A cysteine in a loop, flanked by helices bearing arginines and nonpolar side chains, is the most distinctive residue of this site on a WhiB family transcriptional regulator from Kocuria.

The target's sequence is: MTTATKTLPGMTAEQEHEHAALLGRIEEQREQVPCVDGPNAGDWVTDEKHTQATAARACRACPLLVPCRAYAIRHAETGGVWGGLLPTQITAQARHYRAALDEDRRP

The starting binder, an 89-residue miniprotein, is: GSEEEKEYTNEEVERLFDELEEAYDKGDKKTANKILNELDEIKMRMNSSKALRYILRLSELVEEEVIDREEFLFVAEKLRKIFRKYLGR

All structures and outcomes here are computed, not measured, and real binding may differ. Each mutant is built on the best design so far, called the reference, and compared with it.

## Position 49

In helix 3, the binder's S49 hydrogen-bonds to the target's H96. Which way does affinity move with S to F at position 49? Downward, by prediction. The ring cannot make serine's hydrogen bond, but the mutant has no reliable placement on the target, so the cause is uncertain. The reference stands.

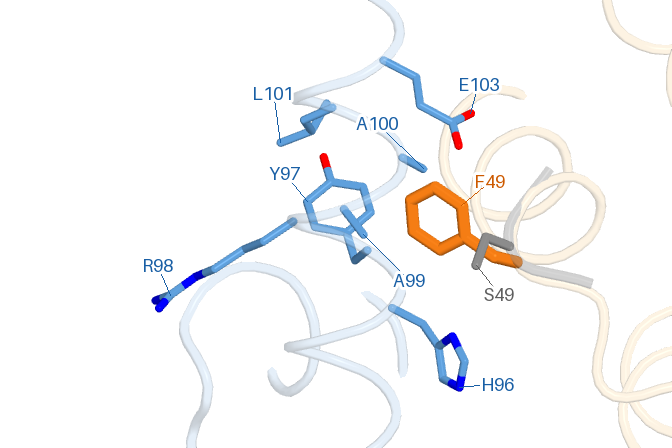
S to F at position 49, overlaid on the earlier pose near the target's H96 and Y97, with the old side chain gray, the new orange and target residues blue. These views use one predicted model apiece and draw its polar contacts as dashes; the description keeps to bonds found in a majority of the models.

## Positions 43, 49, 53 and 56

This mutant combines K to M at position 43, S to F at 49, R to Y at 53 and L to V at 56. On the target, K43 hydrogen-bonds to Q93 and S49 to H96, R53 touches A100 and salt-bridges D104, and L56 rests on A70, I73 and Y97. True or false: the mutant binds less tightly? False; it is predicted to bind more tightly and becomes the reference.

M43 grazes the target's R69, and F49 lies against H96. Y53 covers Y97, A100, L101 and D104, hydrogen-bonding to the last, while V56 adds R74 to the old leucine's contacts. The binder's R57 takes up the salt bridge to D104. Broader nonpolar contact probably helps, though no single replacement can take the credit.

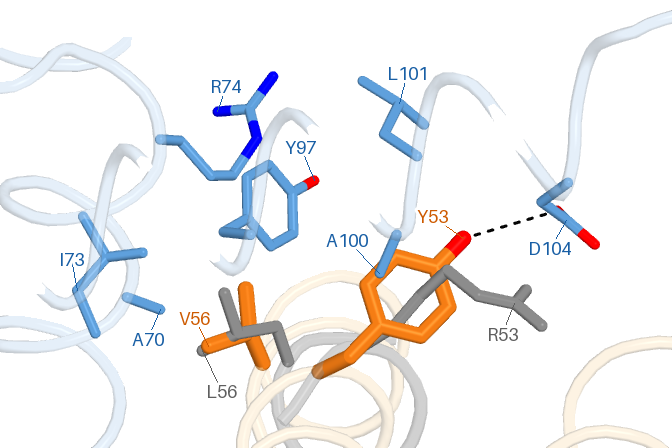
R to Y at position 53 and L to V at 56, with the target's A70, I73, Y97 and D104.

## Position 33

The binder's N33, in helix 2, rests on the target's P67. Would N to E at position 33 be worth ordering? No; predicted binding drops sharply, and the reference stays. No dependable pose emerges, but a longer, charged side chain may be unwelcome against a nonpolar proline.

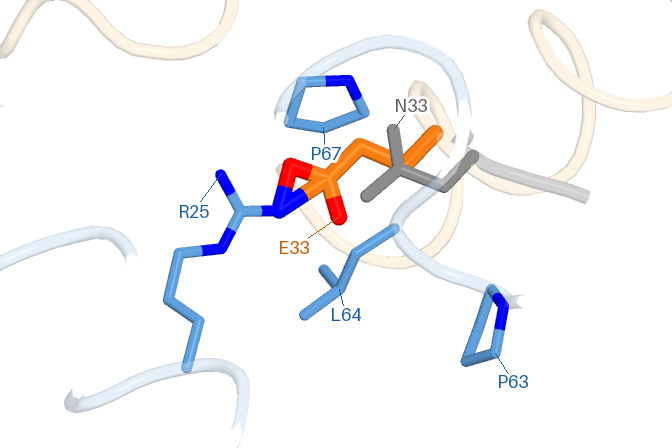
N to E at position 33, with the target's P63, L64 and P67.

## Positions 33, 37, 43 and 50

Next come N to E at positions 33 and 37, M to F at 43 and K to L at 50. On the target, N33 touches P67, N37 hydrogen-bonds to the C62 backbone and M43 grazes R69; K50 has no steady partner. Would this mutant outcompete the reference? It is expected to lose badly, and is set aside. Its placement is uncertain, and since E33 alone does great harm, the other replacements cannot be judged.

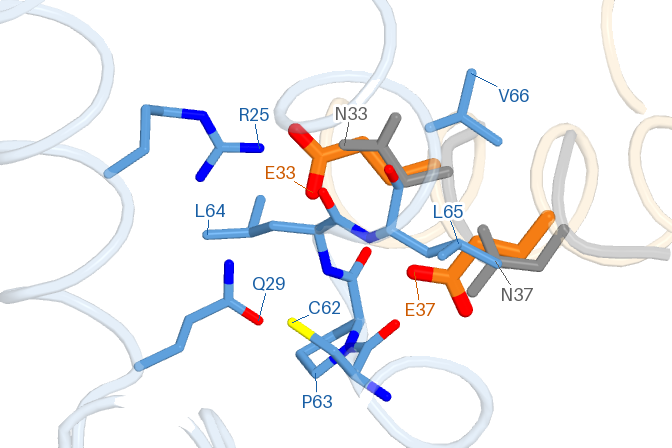
N to E at positions 33 and 37, overlaid on the earlier pose beside the target's C62 through V66.

## Position 63

The binder's E63, in helix 3, salt-bridges the target's R25 and leans on P67. Does E to V at position 63 make a better binder? No, a far poorer one by prediction, so E63 stays. The model cannot place the mutant with confidence. Valine may be too short to make up for the lost contacts.

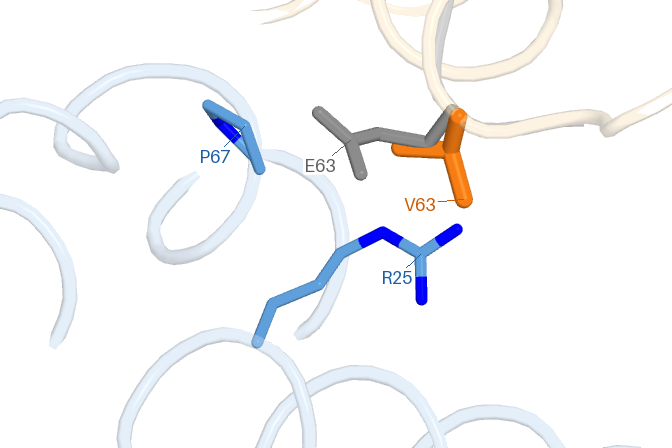
E to V at position 63, with the target's R25 and P67.

## Position 44

In helix 2, the binder's M44 only brushes the target's R60 and R69. Where does M to S at position 44 send affinity? Upward, in the model, making this the new reference. S44 has no steady target contact, and the binder's L52 loses touch with the target's I73, so the contacts do not explain the gain.

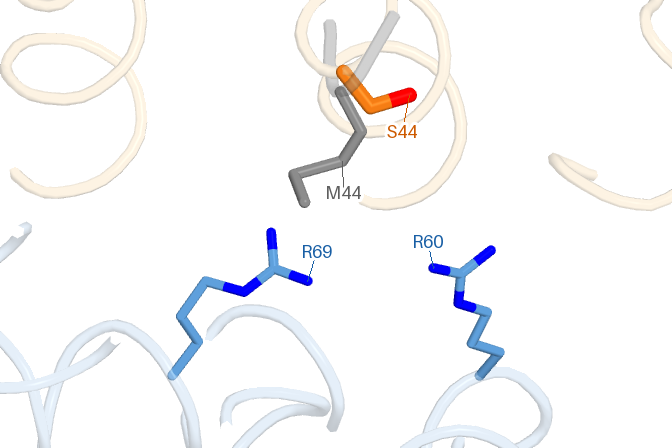
M to S at position 44, with the target's R60 and R69.

## Positions 48, 53, 54 and 59

This mutant has S to P at position 48, Y to R at 53 and 54, and S to K at 59. The binder's loop residue S48 has no steady contact, and Y53 covers the target's Y97, A100, L101 and D104. Y54 skims D104, and S59 skims V66, P67 and A70.

Is it true that binding weakens? Yes, greatly, by prediction, and the reference holds. No trustworthy pose appears. Losing the Y53 ring or adding positive charge near the target's arginines could be responsible, but these effects cannot be separated.

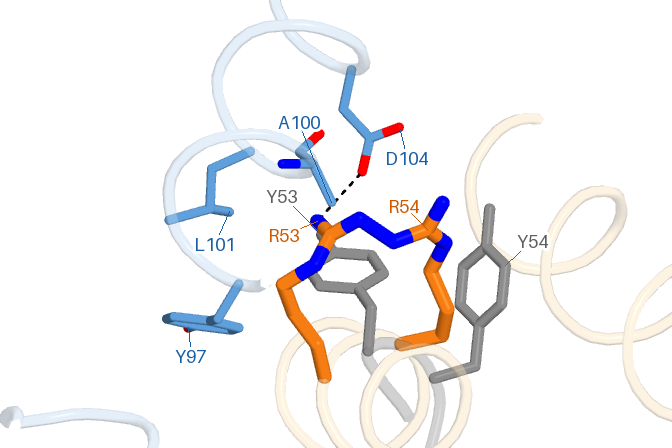
Y to R at positions 53 and 54, with the target's Y97, A100, L101 and D104.

## Position 63 with isoleucine

The binder's E63 still meets the target's R25 and P67. Does E to I at position 63 bind better or worse? Worse, the model says, so it is not kept. I63 touches A21, L22, R25 and P67, and its backbone hydrogen-bonds to R25. However, the salt bridge is gone, and the binder's E60 now sits near the target's like-charged E14 and E18. A branched side chain may fit too awkwardly to repay those costs.

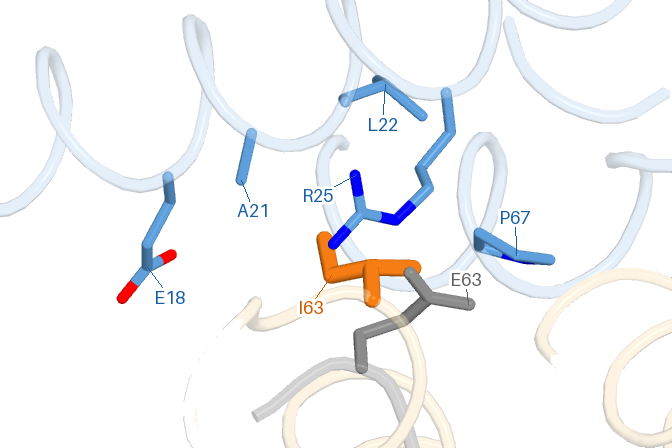
E to I at position 63, with the target's A21, L22, R25 and P67.

## Position 52

The binder's L52, in helix 3, lies against the target's Q93. Could L to Y at position 52 outcompete the reference? No, it is predicted to lose by a wide margin and is dropped. Y52 still touches Q93, so the contacts give no explanation, though the ring may be too bulky here.

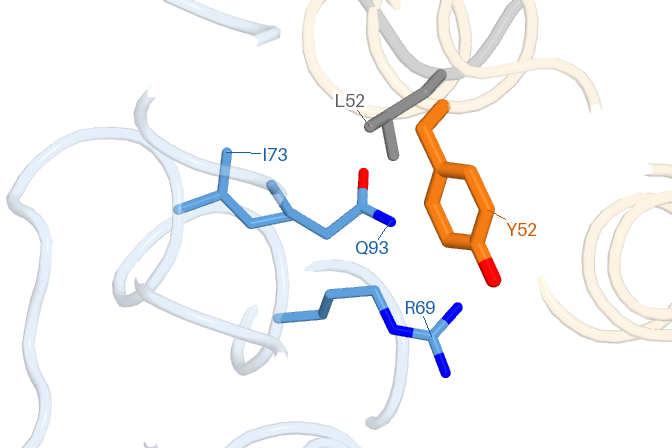
L to Y at position 52, with the target's R69, I73 and Q93.

## Position 63 with methionine

E to M at position 63 also replaces the glutamate that meets the target's R25 and P67. Is this the better binder? Yes, by prediction, and it becomes the reference. M63 nestles against L22, R25 and P67, while the binder's N37 gains a hydrogen bond to the target's V66 backbone. The salt bridge proves dispensable, perhaps because a long, flexible, nonpolar chain fits this patch well. The binder's E60 again lies near the target's E14 and E18.

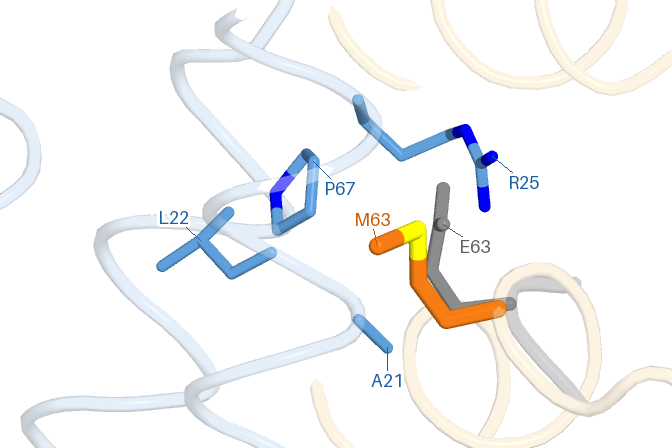
E to M at position 63, with the target's L22, R25 and P67.

## Position 60

Besides facing those two glutamates, the binder's E60, in helix 3, touches and salt-bridges the target's R74. How does affinity respond to E to D at position 60? It is predicted to fall, so E60 remains. D60 keeps both interactions with R74 and escapes the like charges. That relief is evidently not enough; the shorter chain may cover less of the surface.

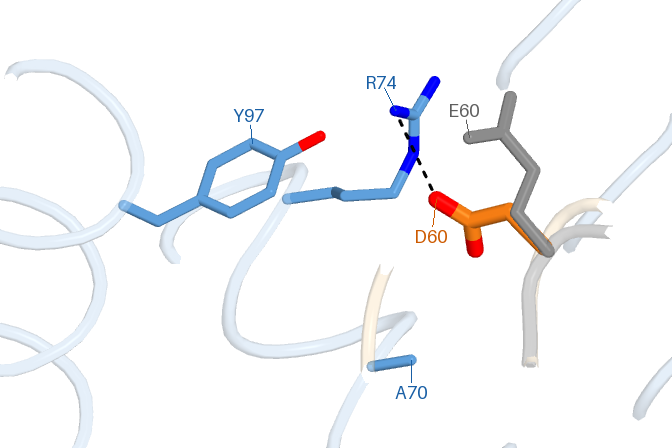
E to D at position 60, with the target's A70, R74 and Y97.

## Position 33 with serine

The binder's N33 still sits on the target's P67. True or false: N to S at position 33 loosens binding? True, in the model, and the reference is unchanged. S33 only brushes P63, L64 and P67, which suggests it is too small to fill asparagine's place.

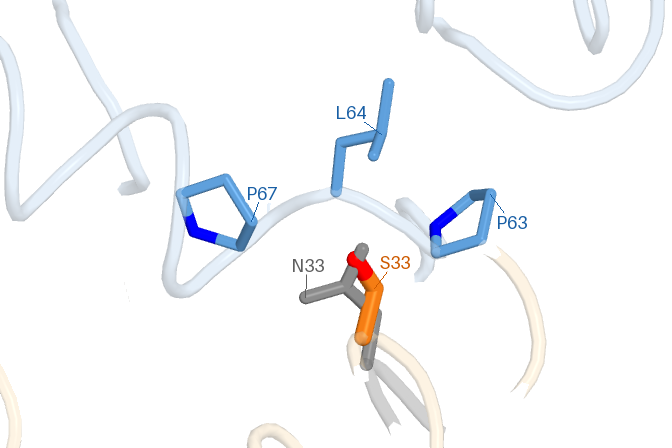
N to S at position 33, with the target's P63, L64 and P67.

## Position 49 with leucine

The binder's F49 lies against the target's H96. Is F to L at position 49 a better or worse choice? Neither; predicted binding is about the same, and F49 stays. Leucine also rests on H96, so this contact seems not to need an aromatic ring.

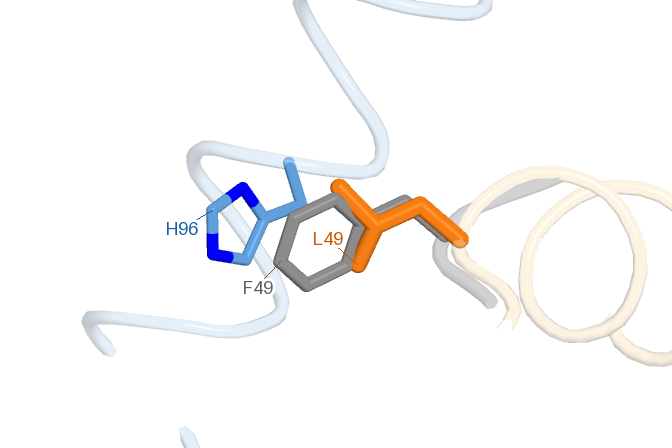
F to L at position 49, with the target's H96.

## Position 52 with methionine

L to M at position 52 replaces the leucine touching the target's Q93. Would the mutant win a contest with the reference? Plausibly not; the model finds them evenly matched, and L52 is retained. M52 touches the target's I73 instead, apparently trading one contact for another of similar worth.

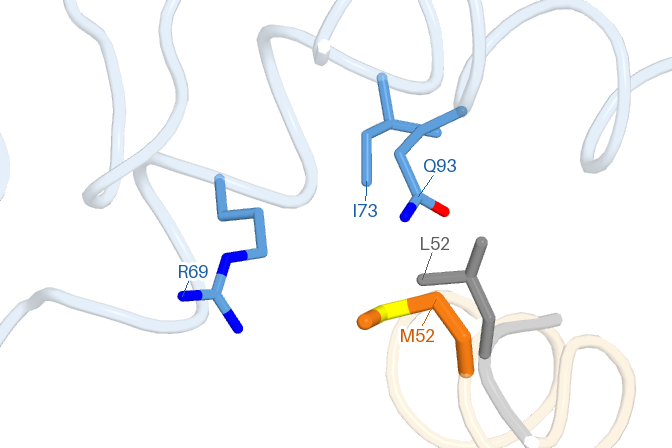
L to M at position 52, with the target's I73 and Q93.

## Position 60 with tyrosine

The binder's E60 still pairs with the target's R74, close to E14 and E18. Does E to Y at position 60 give a better binder? Yes, as computed, and it becomes the reference. Y60 lies against both E18 and R74, and the binder's E64 gains a hydrogen bond to the target's H17. A broad, neutral ring can span oppositely charged neighbors without repulsion, which may outweigh the lost salt bridge.

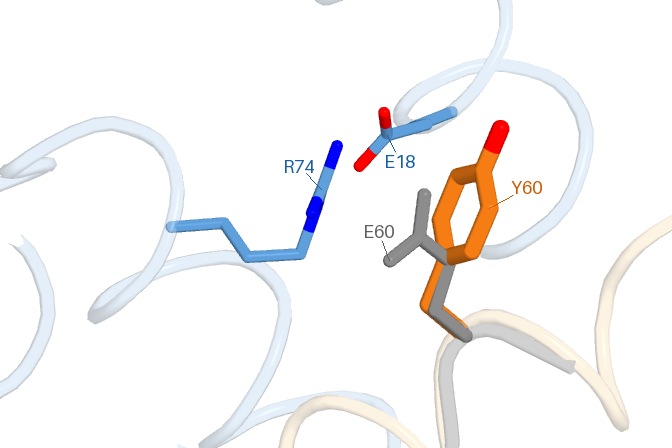
E to Y at position 60, with the target's E18 and R74.

## Position 63 from methionine to valine

The binder's M63 touches the target's L22, R25 and P67. Which way does M to V at position 63 move affinity? Downward, by prediction, so methionine stays. V63 touches A21 and P67, and its backbone hydrogen-bonds to R25, but it no longer rests on L22 or R25. Again, valine appears to lack reach.

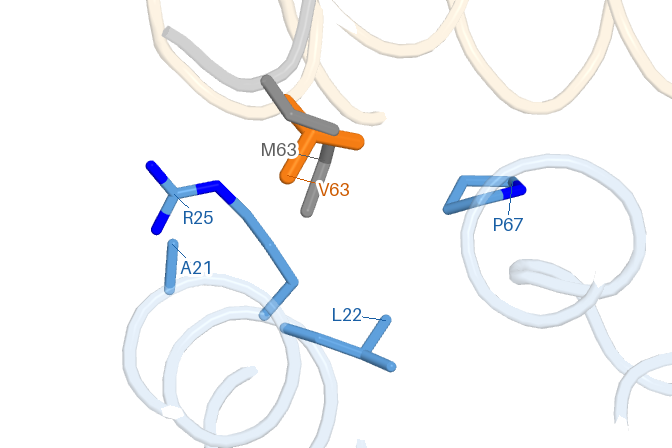
M to V at position 63, with the target's A21, L22, R25 and P67.

## What the target wants

The best design carries M43, S44, F49, Y53, V56, Y60 and M63. It is predicted to bind far better than the start, with a confidently modelled interface.

Its sequence is: GSEEEKEYTNEEVERLFDELEEAYDKGDKKTANKILNELDEIMSRMNSFKALYYIVRLSYLVMEEVIDREEFLFVAEKLRKIFRKYLGR

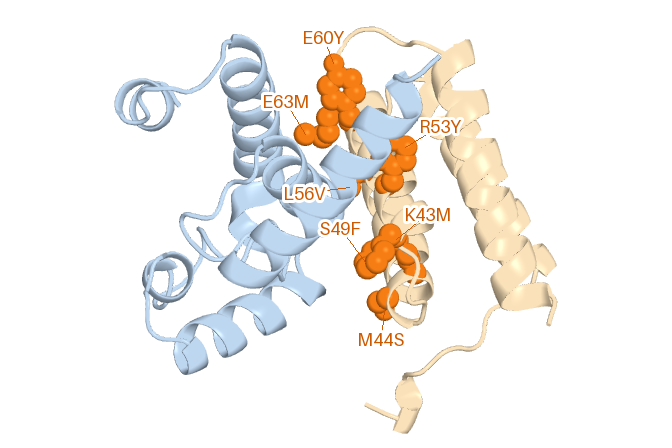
The final complex, with the target pale blue, the binder pale orange and side chains that differ from the start as orange spheres.

The predictions favor a largely nonpolar face on the binder's helix 3. Position 63 suits a long, unbranched methionine against the target's L22, R25 and P67, and position 60 suits tyrosine across E18 and R74. Y53 and V56 cover the target's patch around I73 and Y97, though they were never tested singly. F or L serves at position 49, and L or M at 52.

Polar residues complete the modelled interface. The binder's N33 rests on the target's P67, and N37 hydrogen-bonds to the backbone of C62, P63 and V66. The binder's D40 and R57 salt-bridge the target's R69 and D104, respectively. At position 44, serine is favored over methionine despite making no steady contact.

The predictions argue against glutamate or serine at 33, tyrosine at 52, aspartate at 60, and valine or isoleucine at 63. Beside this target's arginines, they favor a well-fitting neutral side chain over a salt bridge at both 60 and 63.